Interviewer: A phenylalanine stands out at this site, beside a valine on a helix. The target is a response regulatory domain-containing protein from Oxalobacteraceae, possibly just one domain of it, and the binder is a nanobody, numbered sequentially along its chain.

Target: MPTILIAEDNLDAMESLTEVLRTEGYAVLAAQDGQVAIEIAKVFKPDVVLTDIDMPNLDGLSLCFQIKANADLANIPVVLLSGRLPIYQPEGVFDVIQKPMLIEEVLSSVRAAVRHSKTSRMESEICTS

Starting nanobody: QVQLQESGGGLVQAGGSLRLSCAKSGRPFSNYYMGWFRQAPGKEREFVAAIVMDTGLTNYADSVKGRFTILRDKGMNTAYLQMNSLEPEDTAVYYCAALDMSVSSYSGSLFWGQGTQVTVSS

How do they meet?

Designer: Every structure and change in binding here is predicted, and none is measured. That phenylalanine is the target's Phe44, approached by the binder's Tyr33 in CDR1 and Ala50, Val52 and Asn59 in CDR2. Tyr33 and framework Phe47 rest against the target's Val43, while the binder's CDR3 covers the target's helix from Gln35 to Ile40.

Interviewer: What does Y33M do to the binder?

Designer: It is strongly disfavored by the calculation. Tyr33 lies against the target's Val43 and Phe44, but methionine yields no reliable complex. A flexible chain may be a poor substitute for a flat ring there. The starting sequence remains the working design.

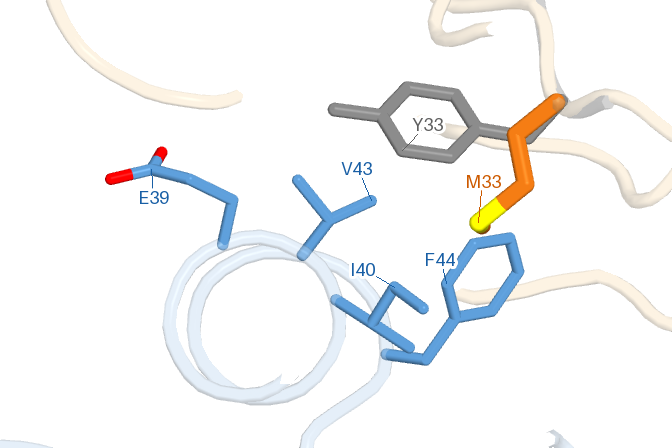
Y33M overlaid on the earlier pose near the target's Val43 and Phe44, with the old side chain gray, the new one orange and target residues blue. In every panel, a dashed line is a polar contact in that particular model; the description keeps to bonds found in a majority of the models.

Interviewer: And S104R+S105K+Y106N, in CDR3?

Designer: Predicted binding is weaker, so we leave it. Arg104 keeps serine's backbone hydrogen bond to the target's Asn57. Lys105 loses serine's faint contact with the target's Asp33 and Val36, and Asn106 gives up tyrosine's packing on Gln35, Val36 and Glu39. That lost coverage could explain it, though the mutations aren't separated.

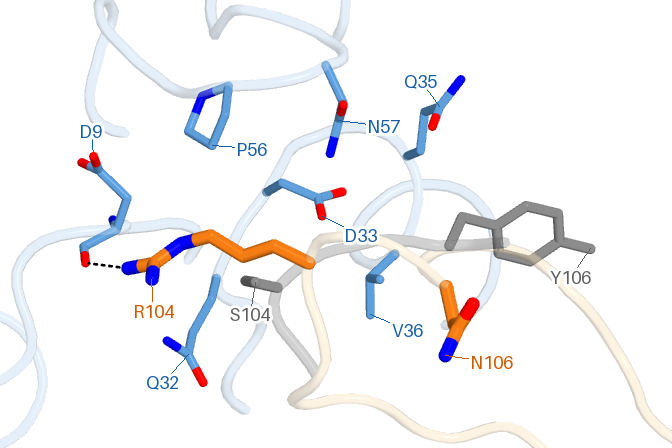
S104R and Y106N with the target's Gln35, Val36 and Asn57.

Interviewer: What about M101W, in the same loop?

Designer: It is predicted to be very damaging. The binder's Met101 sits against the target's Ile40, and with tryptophan no dependable pose emerges. The rigid double ring may not fit where methionine can bend.

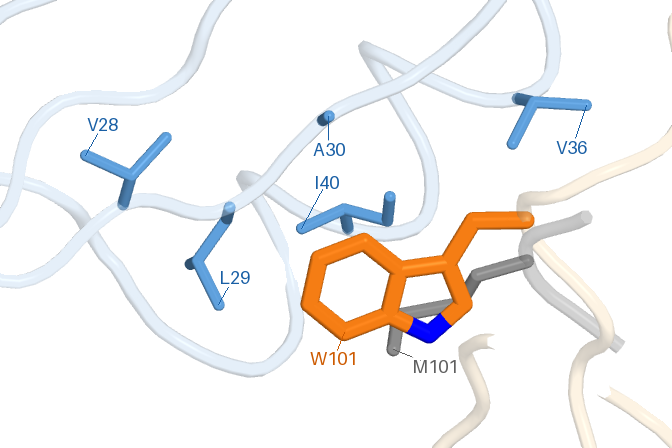
M101W beside the target's Ala30, Val36 and Ile40.

Interviewer: How does Y33F+S104T+L110F compare?

Designer: The calculation favors it, and it becomes the working design. Phe33 keeps the target's Val43 and Phe44 and also reaches Ile40, all nonpolar partners. Thr104 retains the backbone bond to the target's Asn57 and adds packing on Gln32. In CDR3, Phe110 meets the target's Glu39, where leucine has no consistent contact. Any of these could contribute.

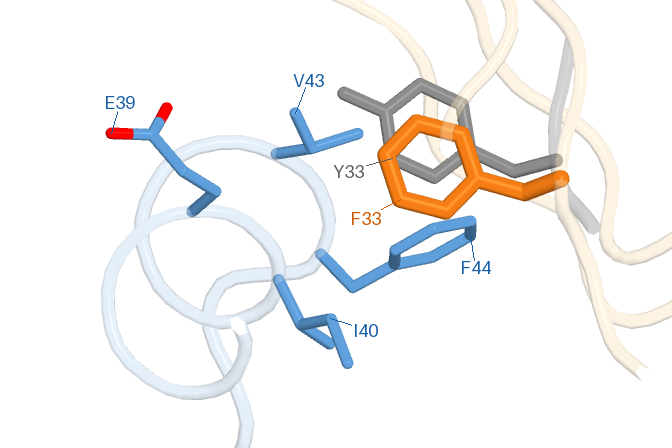
Y33F with the target's Ile40, Val43 and Phe44.

Interviewer: From there, what happens with L57M+D100E+Y106M?

Designer: Predicted binding is much weaker, so none is kept. In CDR2, Met57 extends leucine's contact with the target's Leu29 to Thr3, Ala27 and Phe44. In CDR3, Glu100 only grazes the target's Val36, as aspartate does, and Met106 brushes Asn57, where tyrosine brushes Asp33 too. These contacts don't explain the drop.

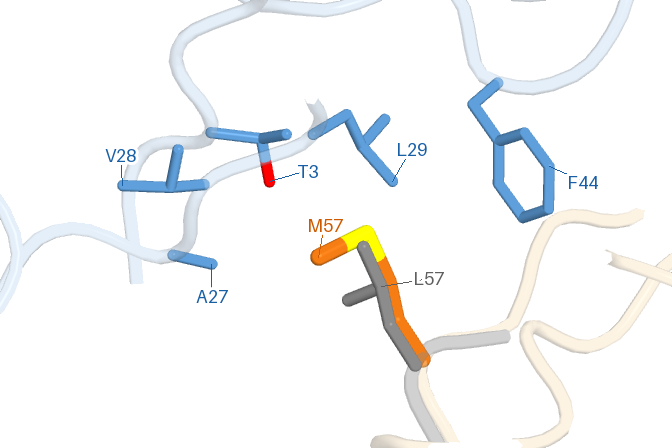
L57M among the target's Thr3, Ala27, Leu29 and Phe44.

Interviewer: And T55H+N59S+F110A?

Designer: That mutant is heavily disfavored, with no trustworthy pose. In the working design, CDR2's Thr55 just skims the target's Arg22, but Asn59 hydrogen-bonds to the backbone of Val43 and packs on Phe44. Serine may be too short to do the same, and alanine removes the Phe110 ring from the target's Glu39.

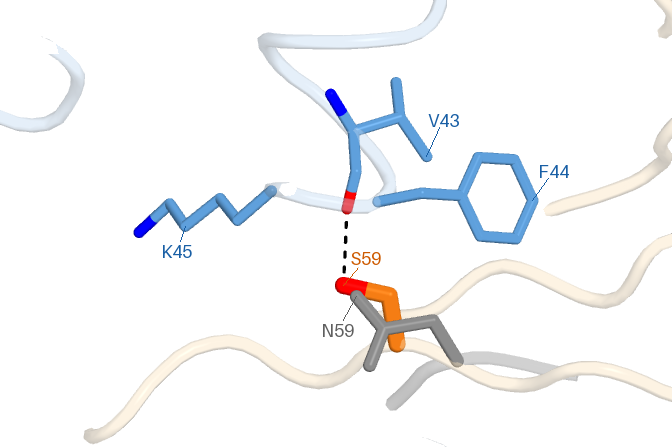
N59S near the target's Val43 and Phe44.

Interviewer: What does N59I+F110K give?

Designer: Much weaker predicted binding, and no convincing complex. Isoleucine's side chain cannot make the hydrogen bond that Asn59 offers the target's Val43. Lysine might seem a good partner for the target's Glu39, but it doesn't rescue this mutant. Since both positions change together again, neither can be singled out.

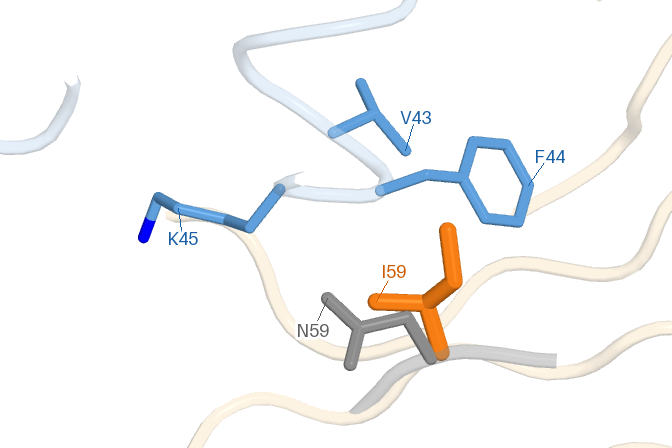
N59I overlaid on the earlier pose by the target's Val43 and Phe44.

Interviewer: How about M101L alone?

Designer: The calculation strongly disfavors it. Methionine's contact with the target's Ile40 gives way to an uncertain pose, although leucine is hydrophobic and similar in size. Taken with tryptophan, this suggests that the spot needs methionine's slender, unbranched shape.

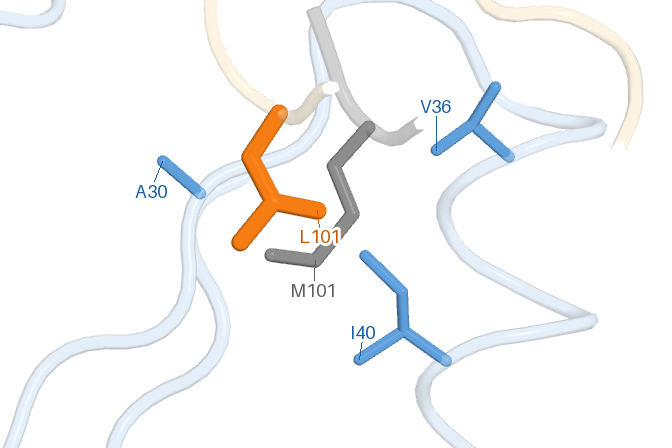
M101L next to the target's Ala30, Val36 and Ile40.

Interviewer: And V52Y+T58M+M101W together?

Designer: They are predicted to be severely damaging, and the binder can't be placed reliably. In CDR2, Val52 normally packs against the target's Phe44 and Thr58 grazes it, so larger residues could crowd it. But M101W, at the target's Ile40, is already damaging alone in the starting design, so we learn little about the other two.

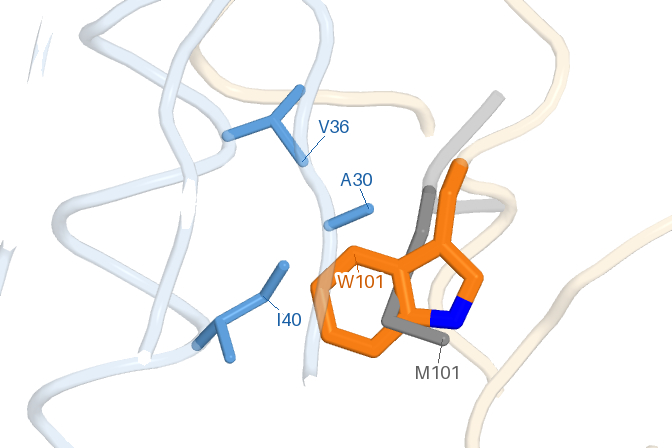
M101W overlaid on the earlier pose near the target's Val36 and Ile40.

Interviewer: What about L99F, in CDR3?

Designer: It is predicted to be advantageous, and joins the working design. Leucine by now makes only glancing contact with the target's Val36, Glu39 and Ile40, whereas phenylalanine packs on Val36 and Glu39. The ring probably fills a gap against the helix, covering the valine and the carbon stem of the glutamate. This gain belongs to a single mutation.

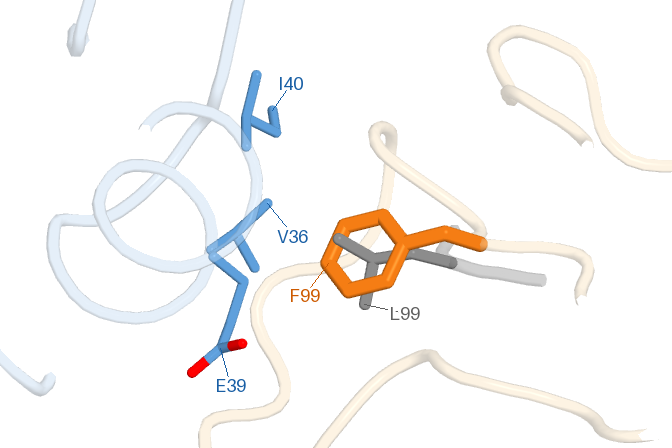
L99F against the target's Val36, Glu39 and Ile40.

Interviewer: How does F99N+T104H+F110M fare?

Designer: Predicted binding is far weaker, with no settled pose. Small, polar asparagine removes the ring from the target's Val36 and Glu39. Histidine replaces Thr104, which contacts the target's Gln32 and Asn57, and methionine replaces Phe110, here only lightly touching Glu39 and Val43. Losing Phe99 is a plausible cause, but it isn't isolated.

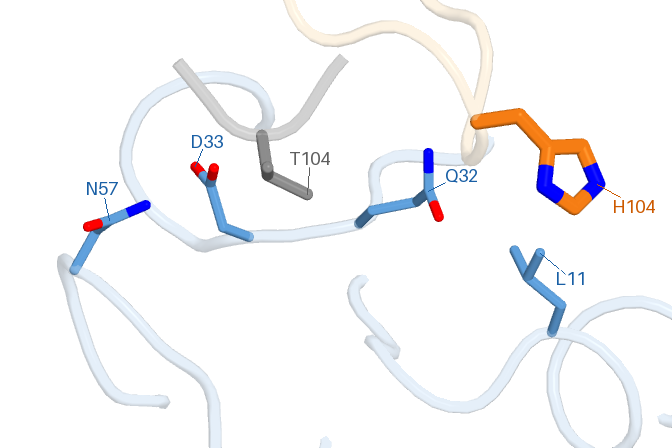
T104H overlaid on the earlier pose near the target's Gln32 and Asn57.

Interviewer: And F33E+S102I+S105D?

Designer: It is strongly disfavored, and no credible complex forms. Glutamate would put a charge where Phe33 covers the target's nonpolar Val43 and Phe44. In CDR3, isoleucine might disturb Ser102's backbone hydrogen bond to the target's Gln32, and aspartate might be repelled by the target's Asp33, which Ser105 brushes.

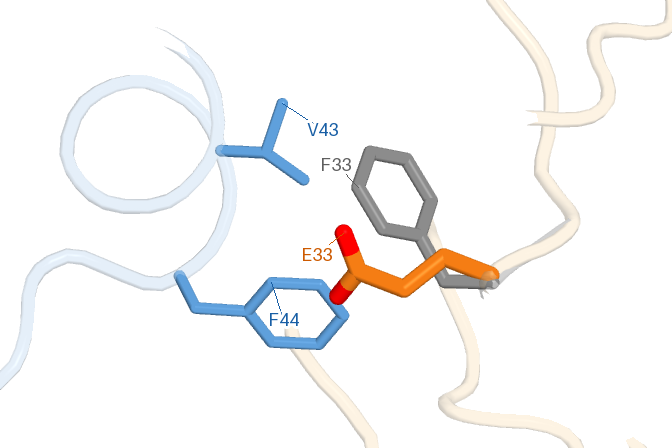
F33E overlaid on the earlier pose beside the target's Val43 and Phe44.

Interviewer: What does the calculation make of L57A+F99Y?

Designer: It predicts much weaker binding and leaves the pose unresolved. The binder's Leu57 now rests on the target's Ala27, Leu29 and Phe44, which alanine would struggle to span. Tyrosine adds a hydroxyl to the ring against the target's Val36 and Glu39, perhaps with no room or partner for it. Either could be responsible.

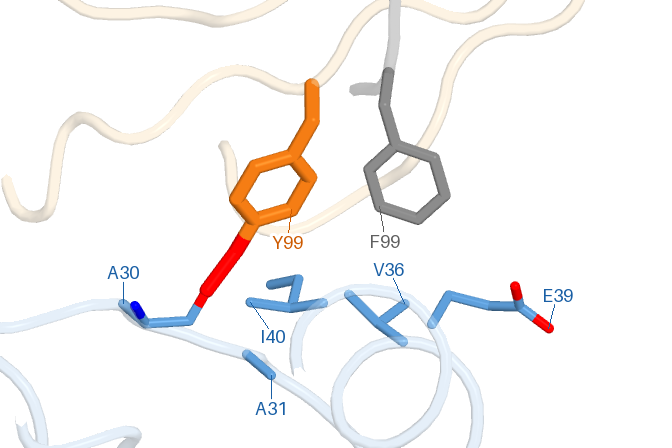
F99Y with the target's Val36, Glu39 and Ile40.

Interviewer: And F33Y, restoring the original residue?

Designer: It is predicted to be very damaging, so Phe33 stays. Both rings pack on the target's Val43 and Phe44, and the binder's Tyr106 even gains contact with Glu39, so the contacts don't account for it. Burying a hydroxyl beside that nonpolar patch may be costly. In this background, phenylalanine matters in its own right.

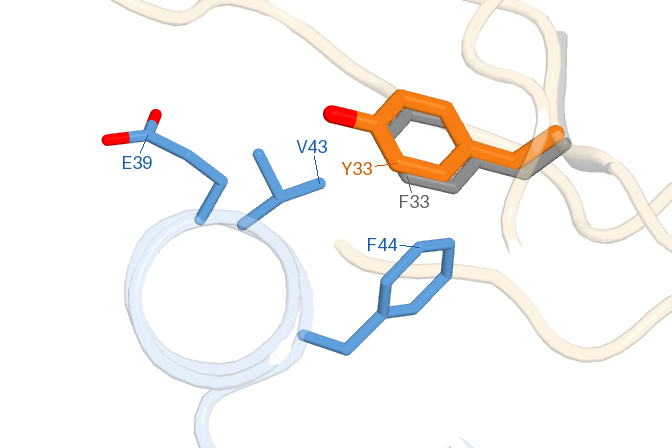
F33Y near the target's Glu39, Val43 and Phe44.

Interviewer: What happens with V103A+Y106S, in CDR3?

Designer: Predicted binding is stronger, and both enter the working design. Tyr106 has no stable contact at this stage, while serine packs on the target's Gln35. Ala103 still grazes the target's Asp33 and Val36 but loses valine's brush with Gln32. The binder's Phe99 also gains the target's Ile40. Smaller side chains may let the loop settle closer, though the credit can't be divided.

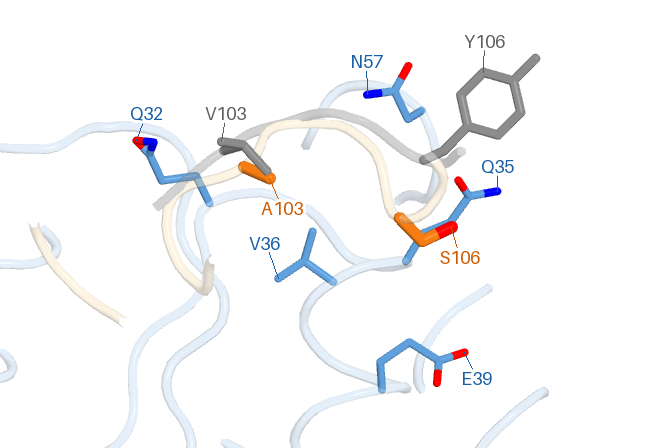
V103A and Y106S with the target's Gln32, Gln35 and Val36.

Interviewer: How about V52W+T104H+S106Q?

Designer: The calculation heavily disfavors it and finds no dependable pose. All three side chains grow: Val52 against the target's Phe44, Thr104 by Asn57, and Ser106 against Gln35. Crowding is plausible, although the binder's position 104 keeps its backbone bond even with arginine, so size alone may not be the issue there.

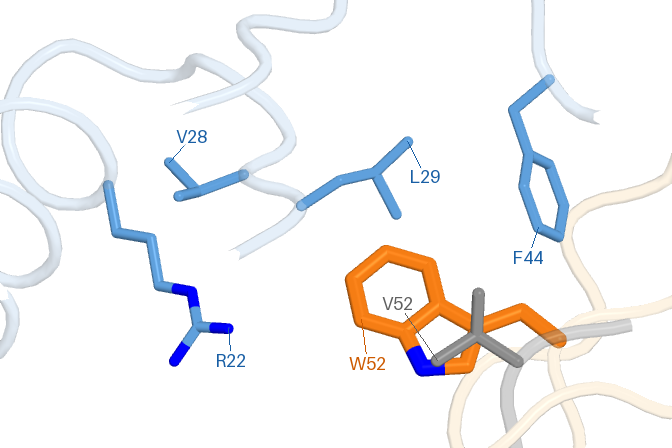
V52W near the target's Leu29 and Phe44.

Interviewer: And A50M+S106G?

Designer: Predicted binding is far weaker, without a reliable complex, so the working design stands. Ala50 already touches the target's Phe44 with just a methyl group, probably leaving little room for methionine. Glycine removes the serine side chain at the target's Gln35 and may loosen the loop. The effects can't be separated.

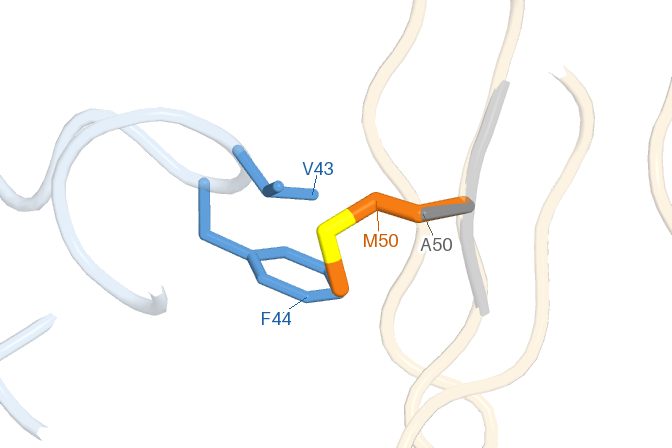
A50M overlaid on the earlier pose by the target's Val43 and Phe44.

Interviewer: Which design comes out best overall?

Designer: The one carrying Y33F+L99F+V103A+S104T+Y106S+L110F. Its predicted binding is much stronger than that of the starting nanobody, and its interface is modelled with confidence.

Final nanobody: QVQLQESGGGLVQAGGSLRLSCAKSGRPFSNYFMGWFRQAPGKEREFVAAIVMDTGLTNYADSVKGRFTILRDKGMNTAYLQMNSLEPEDTAVYYCAAFDMSATSSSGSFFWGQGTQVTVSS

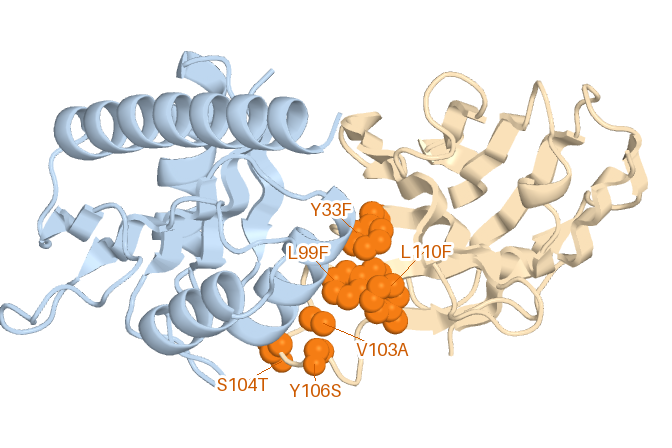
The whole final complex, with the target pale blue, the binder pale orange and side chains that differ from the start as orange spheres.

Interviewer: So what does this target want from a binder?

Designer: The predictions favor closely fitted, nonpolar cover for its helix. Single mutations give the clearest evidence: the binder's Phe33 on the target's Val43 and Phe44, Phe99 along Val36, Glu39 and Ile40, and unbranched Met101 against Ile40.

Around the target's Val43 and Phe44, the favored design keeps Phe47, compact Ala50 and Val52, hydrophobic Leu57, and Asn59 with its hydrogen bond. In CDR3, Ser102 and Thr104 make backbone bonds to the target's Gln32 and Asn57, small Ala103 and Ser106 sit near Val36 and Gln35, and Phe110 meets Glu39. Support for these is less direct, since they either never change or change only in combination.

The predictions argue against methionine or tyrosine at binder position 33, and leucine or tryptophan at 101. More tentatively, they suggest avoiding charge at 33, polar groups at 99, bulk at 50 and 52, and the loss of Asn59.